Acylphosphatase is a small enzyme that hydrolyzes acyl phosphates, and a bacterial form was the target here. The site on it comprised the faces of two helices and the neighboring loops, a surface mixing acidic, aromatic and aliphatic side chains.

Target sequence: MTEMNCVIVGNVQGVRYRDYVQAAAGELGLVGYVRNNPDGTVQVLAQGEPETLRAFVEYLHEGSVLSSVESVSVDWGTARNVLEDFSVKY

The starting design was a 67-residue minibinder with two helices: SLEARMSPANPAFVQEIKRRALELEKRVAEAAGRASRGNRREILAAWRGVIRSFKRGLRALMERLAQ

All structures were predicted, and each effect on binding was judged from the computed interface rather than measured.

At the start, the binder's Ala21, Trp47, Ile51 and Phe54 surrounded target Val65, while its Glu25 and Lys55 hydrogen-bonded to the backbone of the loop carrying that valine. The binder's Arg40, Arg41 and Leu44 met target Glu27. Each mutant was made from the best design so far, called the baseline, and compared with it.

The first mutant changed the binder's arginine 40 to histidine and lysine 55 to leucine. Arg40 had formed a salt bridge with target Glu27, and Lys55 had lain against target Val65 while hydrogen-bonding to the backbone of Glu62, Ser64 and Ser67. The mutant ranked far lower and could not be placed reliably on the target. Leucine's side chain cannot donate hydrogen bonds, a likely cause, although the two edits were not separated.

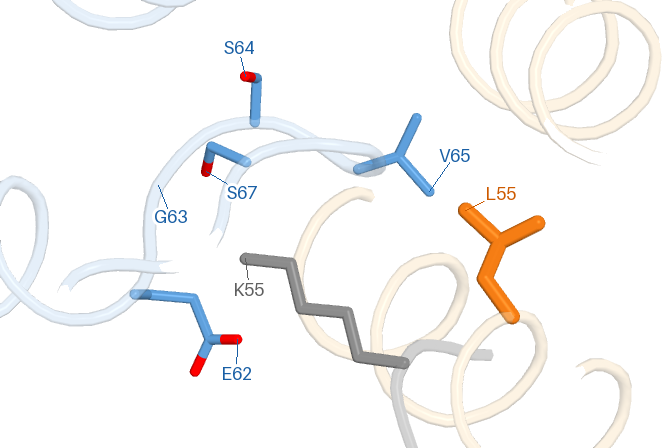
Lysine 55 to leucine is overlaid on the baseline pose, with the old side chain in gray, the new one in orange, and target Glu62, Ser64, Val65 and Ser67 in blue. Throughout, dashed lines are the polar contacts of just the one model drawn; the text goes by what most predictions agree on, which may be fewer bonds.

Next came leucine 44 to methionine and alanine 45 to leucine. Leu44 had rested against target Glu27, whereas Ala45 had no consistent partner. Predicted binding was much stronger, and this mutant became the baseline. Met44 reached target Ala23 and Tyr59 as well as Glu27, while Leu45 only grazed Tyr59. The long, flexible methionine probably fitted between the target's helices, though neither edit was tested alone.

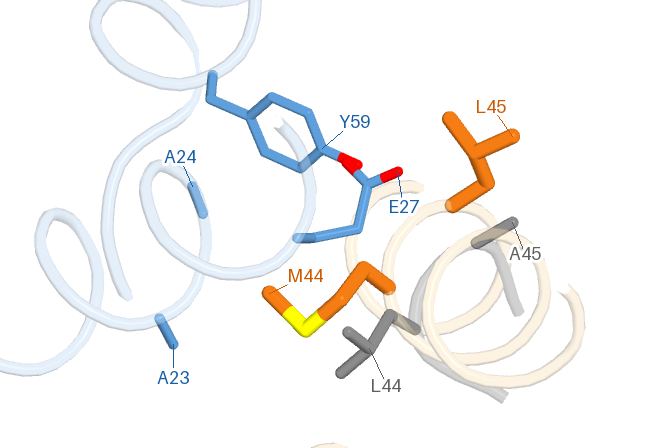
Leucine 44 to methionine and alanine 45 to leucine are shown with target Ala23, Ala24, Glu27 and Tyr59.

Alanine 29 to leucine altered a position on the binder's first helix that had made no lasting contact. The modelled interface improved, and the edit was kept. Leu29 lay against target Asp19, Tyr20 and Ala23, suggesting that the larger nonpolar side chain covered a patch of helix beyond alanine's reach.

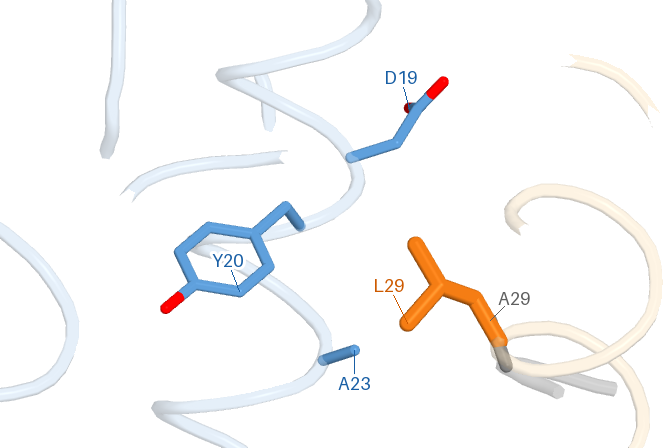
Alanine 29 to leucine is shown beside target Asp19, Tyr20 and Ala23.

Alanine 21 to asparagine was paired with lysine 55 to serine. Both old residues had touched target Val65, and Lys55 had also supplied its backbone hydrogen bonds. Predicted affinity fell sharply, with no dependable bound arrangement. Serine was probably too short to reach the loop backbone, and asparagine may have been too polar beside the valine.

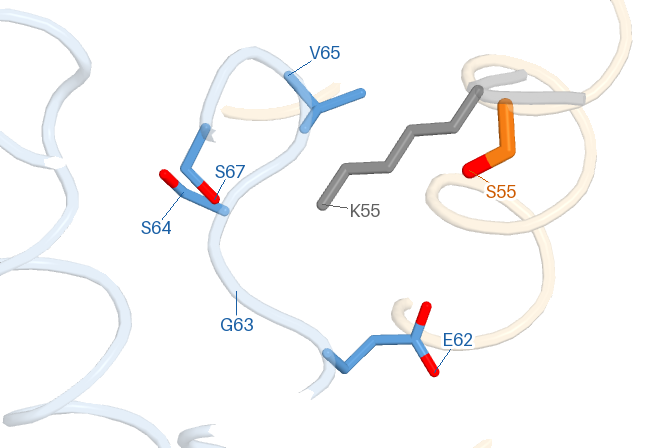
Lysine 55 to serine is overlaid on the baseline pose near target Glu62, Ser64, Val65 and Ser67.

Another mutant combined leucine 29 to lysine with arginine 52 to asparagine. Leu29 had covered target Asp19, Tyr20 and Ala23, and Arg52 had formed a salt bridge with target Glu62. The pair was computed to be highly unfavorable, leaving the binder's placement uncertain. Burying a charge against tyrosine and alanine was a plausible cost, even with an aspartate nearby, but the asparagine may have contributed.

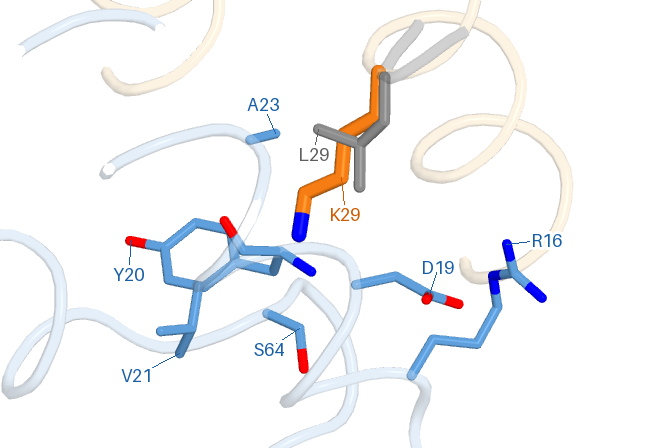
Leucine 29 to lysine is overlaid on the baseline pose near target Arg16, Asp19, Tyr20 and Ala23.

Lysine 26 to glutamate was tried with isoleucine 51 to alanine. Lys26 had leaned on target Arg16, and Ile51 had sat among target Tyr20, Glu62, Ser64 and Val65. This mutant ranked lower. Glu26 gained a salt bridge with target Arg16, as did the binder's Lys55 with target Glu62, but Ala51 retained only Val65 as a partner. The lost packing seemed to outweigh the new charge pairs, which often yield little when exposed to water.

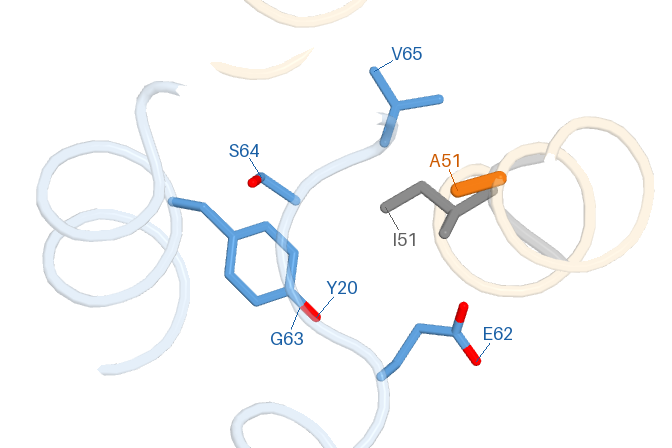
Isoleucine 51 to alanine is shown with target Tyr20, Glu62, Ser64 and Val65.

Lysine 26 to glutamate appeared again, now with arginine 40 to serine and isoleucine 51 to methionine. The old residues had touched, respectively, target Arg16, Glu27, and the surface from Tyr20 across to Val65. The modelled interface deteriorated severely, and no contacts could be trusted. Methionine is nonpolar but lacks isoleucine's branched shape, which may have mattered, though three simultaneous edits left the cause open.

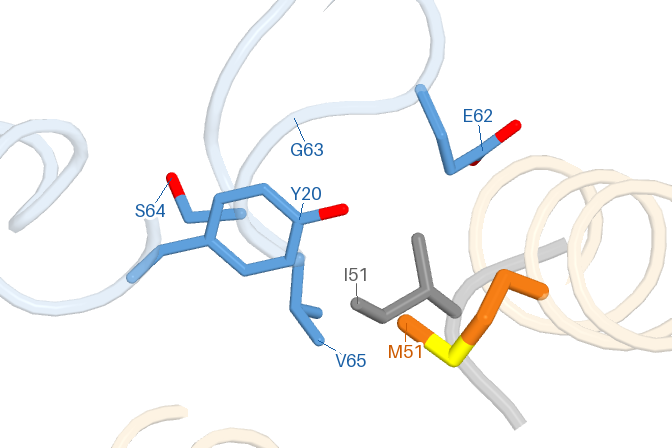
Isoleucine 51 to methionine is shown among target Tyr20, Glu62, Ser64 and Val65.

A single edit, lysine 26 to tyrosine, replaced the same neighbor of target Arg16. Predicted binding was essentially unchanged, so the baseline stayed. Tyr26 made only glancing contact with the arginine, apparently too little to profit from the attraction between an aromatic ring and a positive charge.

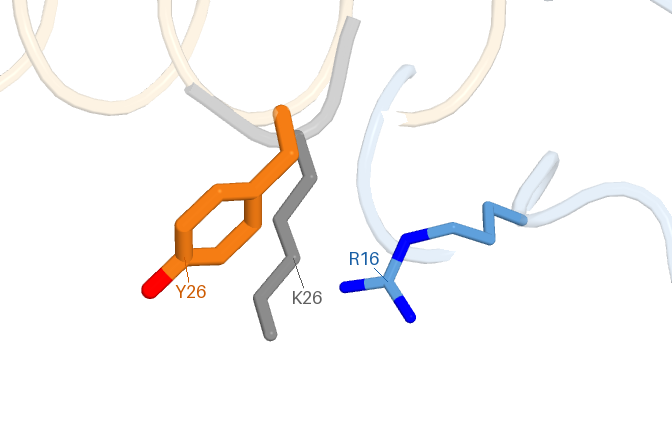
Lysine 26 to tyrosine is shown beside target Arg16.

Arginine 52 to threonine changed a residue that had lain along target Glu62 and paired with its charge. The mutant ranked about level and was not kept. Thr52 hydrogen-bonded to Glu62, and the binder's Lys55 picked up a salt bridge with that glutamate, which together may have compensated for the arginine.

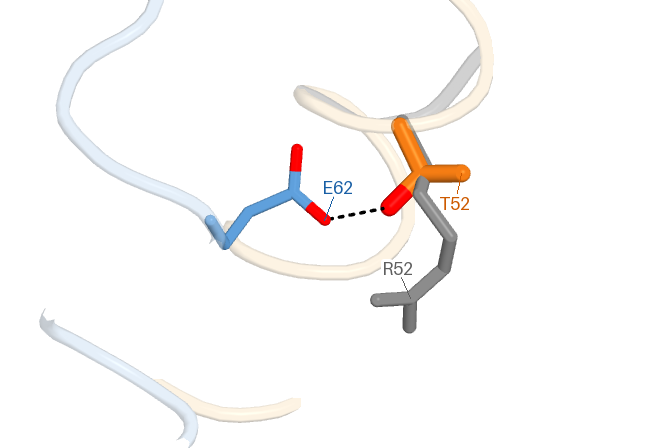
Arginine 52 to threonine is shown beside target Glu62.

Arginine 40 to valine came with arginine 48 to leucine. Arg40 had touched target Glu27, while Arg48 had rested on target Glu58 and Tyr59, forming a salt bridge with the former. Predicted binding was far weaker, and no convincing complex emerged. Arginine can offer both a long packing surface and a charge, so its loss at position 48 was a reasonable suspect. Valine, which suits helices poorly, may have added to the cost.

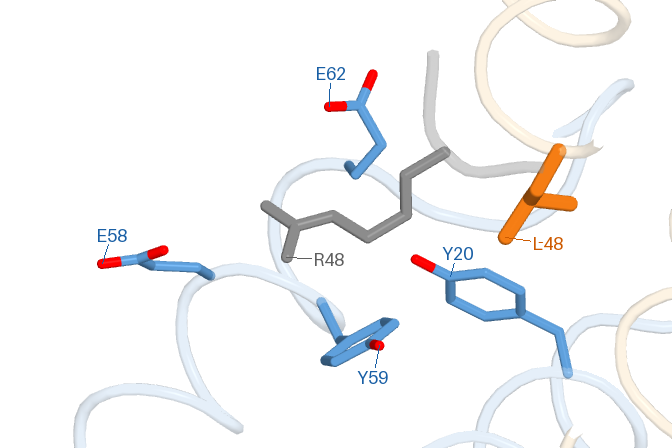
Arginine 48 to leucine is overlaid on the baseline pose near target Tyr20, Glu58, Tyr59 and Glu62.

Leucine 22 to glutamate placed an acid where the binder had contacted target Arg16 and Leu66. Predicted affinity held steady, and the baseline was retained. Glu22 touched both residues without forming a salt bridge, while the binder's Phe54 lost contact with Leu66. The glutamate's carbon stem perhaps did much of the leucine's job.

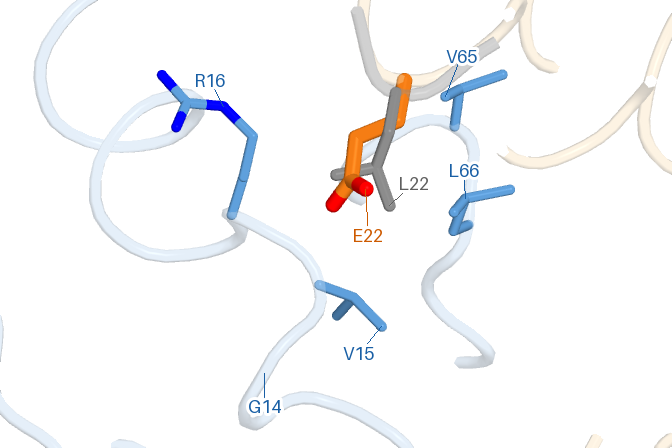
Leucine 22 to glutamate is shown with target Val15, Arg16, Val65 and Leu66.

The following mutant carried glutamate 25 to histidine, arginine 48 to tryptophan and arginine 52 to histidine. Glu25 had touched target Ser64 and hydrogen-bonded to the Val65 backbone, and the arginines had paired with target Glu58 and Glu62. The combination ranked far lower, with no reliable binding geometry. Replacing three charged side chains with rings probably disturbed both polar pairing and fit.

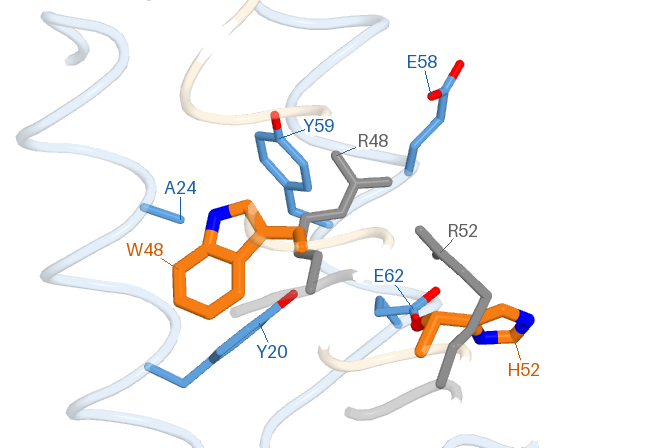
Arginine 48 to tryptophan and arginine 52 to histidine are shown with target Tyr20, Glu58, Tyr59 and Glu62.

Alanine 21 to valine, arginine 41 to alanine and leucine 45 to phenylalanine were made together. Ala21 had touched target Val65, Arg41 had formed a salt bridge with target Glu27, and Leu45 had brushed target Tyr59. The set was computed to be unfavorable. Val21 added target Leu66, but Ala41 scarcely reached Glu27 and Phe45 found no stable partner. Elsewhere, the binder's Met44 lost Tyr59, its Leu22 traded packing against target Arg16 for a backbone hydrogen bond, and its Lys26 came near that arginine's like charge. The losses along the binder's second helix plausibly outweighed the gains.

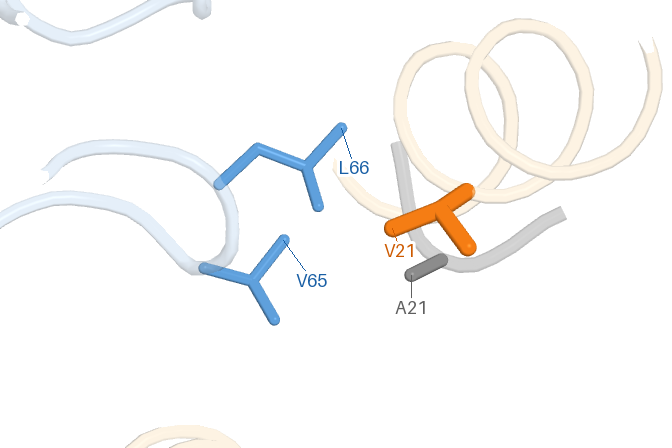
Alanine 21 to valine is shown beside target Val65 and Leu66.

Proline 11 to arginine, arginine 27 to glutamate and arginine 40 to alanine followed. Of these binder residues, only Arg40 had consistently touched the target, at the target's own Glu27. Predicted affinity rose, and all three edits entered the baseline. Ala40 kept that contact, the binder's Arg37 joined it, and its Met44 gained target Tyr20, although its Lys26 sat close to the positive target Arg16. The new residues at positions 11 and 27 made no lasting contact. Removing a proline and adding an alanine may have steadied the helices, but the contacts did not single out a cause.

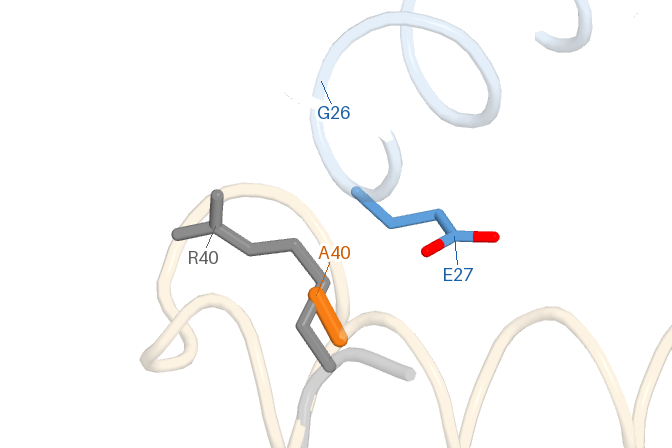
Arginine 40 to alanine is shown with target Gly26 and Glu27.

Alanine 32 to valine was combined with leucine 45 to glutamate and isoleucine 51 to lysine. Ala32 had lacked a regular partner, Leu45 had skimmed target Tyr59, and Ile51 had nestled against target Tyr20, Ser64 and Val65. The modelled interface deteriorated. Val32 and Glu45 only grazed target Ala23 and Tyr59, respectively. Lys51 touched target Glu62 and Val65 and hydrogen-bonded to the Gly63 backbone, but no longer met Tyr20. The binder's Met44 lost target Ala23 and Glu27, and its Arg48 switched salt bridges from target Glu58 to Glu62. A charge at position 51 may have unsettled the surrounding packing.

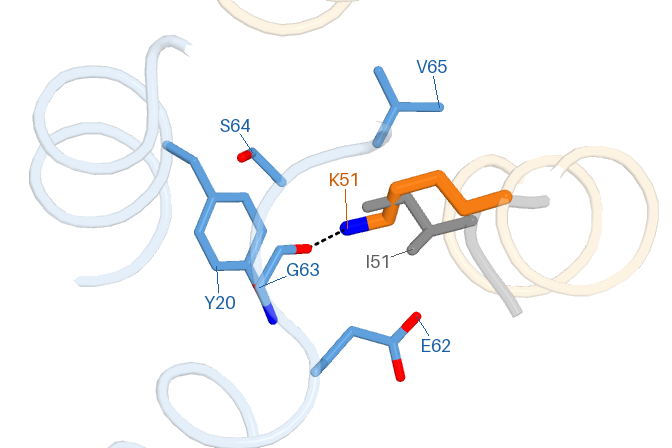
Isoleucine 51 to lysine is shown with target Tyr20, Glu62, Gly63 and Val65.

Leucine 45 to glutamate was then paired with arginine 64 to phenylalanine. Leu45 had lightly touched target Tyr59, and the binder's Arg64 had no steady role in the interface. The ranking hardly moved, and neither edit was kept. Glu45 brushed Tyr59 much as leucine had, while the binder's Arg48 lost contact with target Glu62. This suggested that the glutamate alone had not caused the previous mutant's decline.

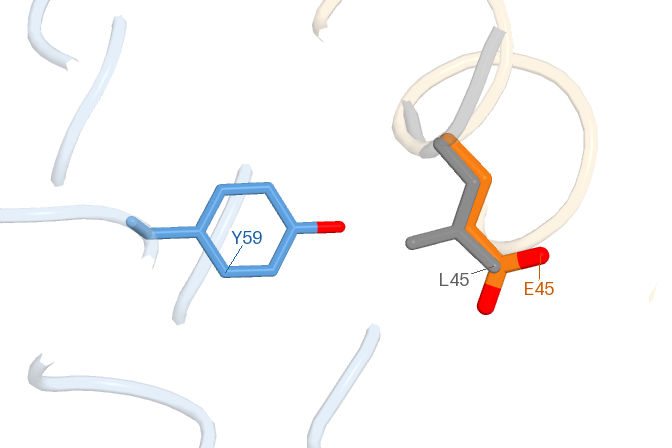
Leucine 45 to glutamate is shown beside target Tyr59.

Alanine 9 to glutamate and arginine 20 to glutamine accompanied leucine 45 to glutamate in another mutant. Among the old binder residues, only Leu45 had reached the target, marginally, at Tyr59. The edits were computed to be about neutral, and the baseline stood. Glu45 again skimmed Tyr59, the binder's Arg48 again lost target Glu62, and the other two new residues found no partner. All three positions were probably too peripheral to matter much.

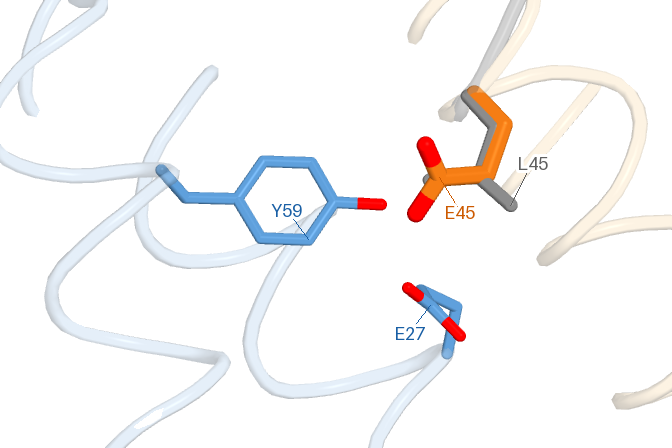
Leucine 45 to glutamate is shown with target Glu27 and Tyr59.

The best design overall carried proline 11 to arginine, arginine 27 to glutamate, alanine 29 to leucine, arginine 40 to alanine, leucine 44 to methionine and alanine 45 to leucine. It ranked far higher than the start, and its interface was predicted with confidence.

Final sequence: SLEARMSPANRAFVQEIKRRALELEKEVLEAAGRASRGNAREIMLAWRGVIRSFKRGLRALMERLAQ

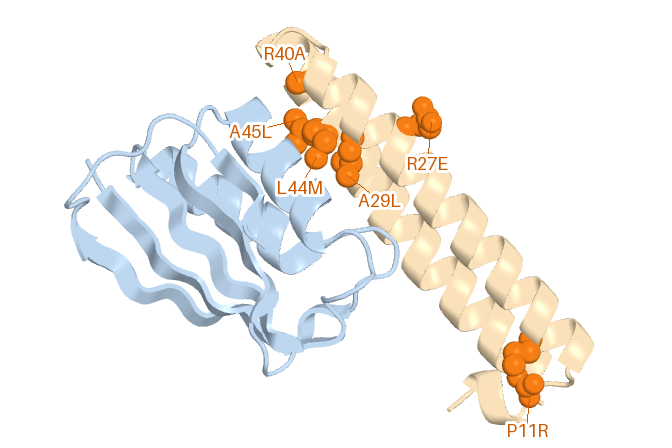
The whole final complex is shown with the target in pale blue, the binder in pale orange, and side chains that differ from the start as orange spheres.

Against this target, the predictions favored a binder that covered the helices with nonpolar side chains while gripping the Val65 loop. The binder's Leu29 and Met44 supplied that cover around target Tyr20, Ala23 and Tyr59, with Leu29 the only gain isolated by a single edit. Its branched Ile51 and aromatic Trp47 and Phe54 enclosed target Val65, its Glu25 and Lys55 hydrogen-bonded to the loop backbone, and its long, positive Arg48 paired with target Glu58. Binder positions 22, 26, 45 and 52 each tolerated a different kind of side chain, and alanine sufficed at 40.

The predictions disfavored mutants that replaced the binder's Lys55 or Arg48, put lysine at 29, or exchanged Ile51 for a small, unbranched or charged residue, although each of these changes came with other edits. They gave no support to trading close nonpolar packing for extra salt bridges.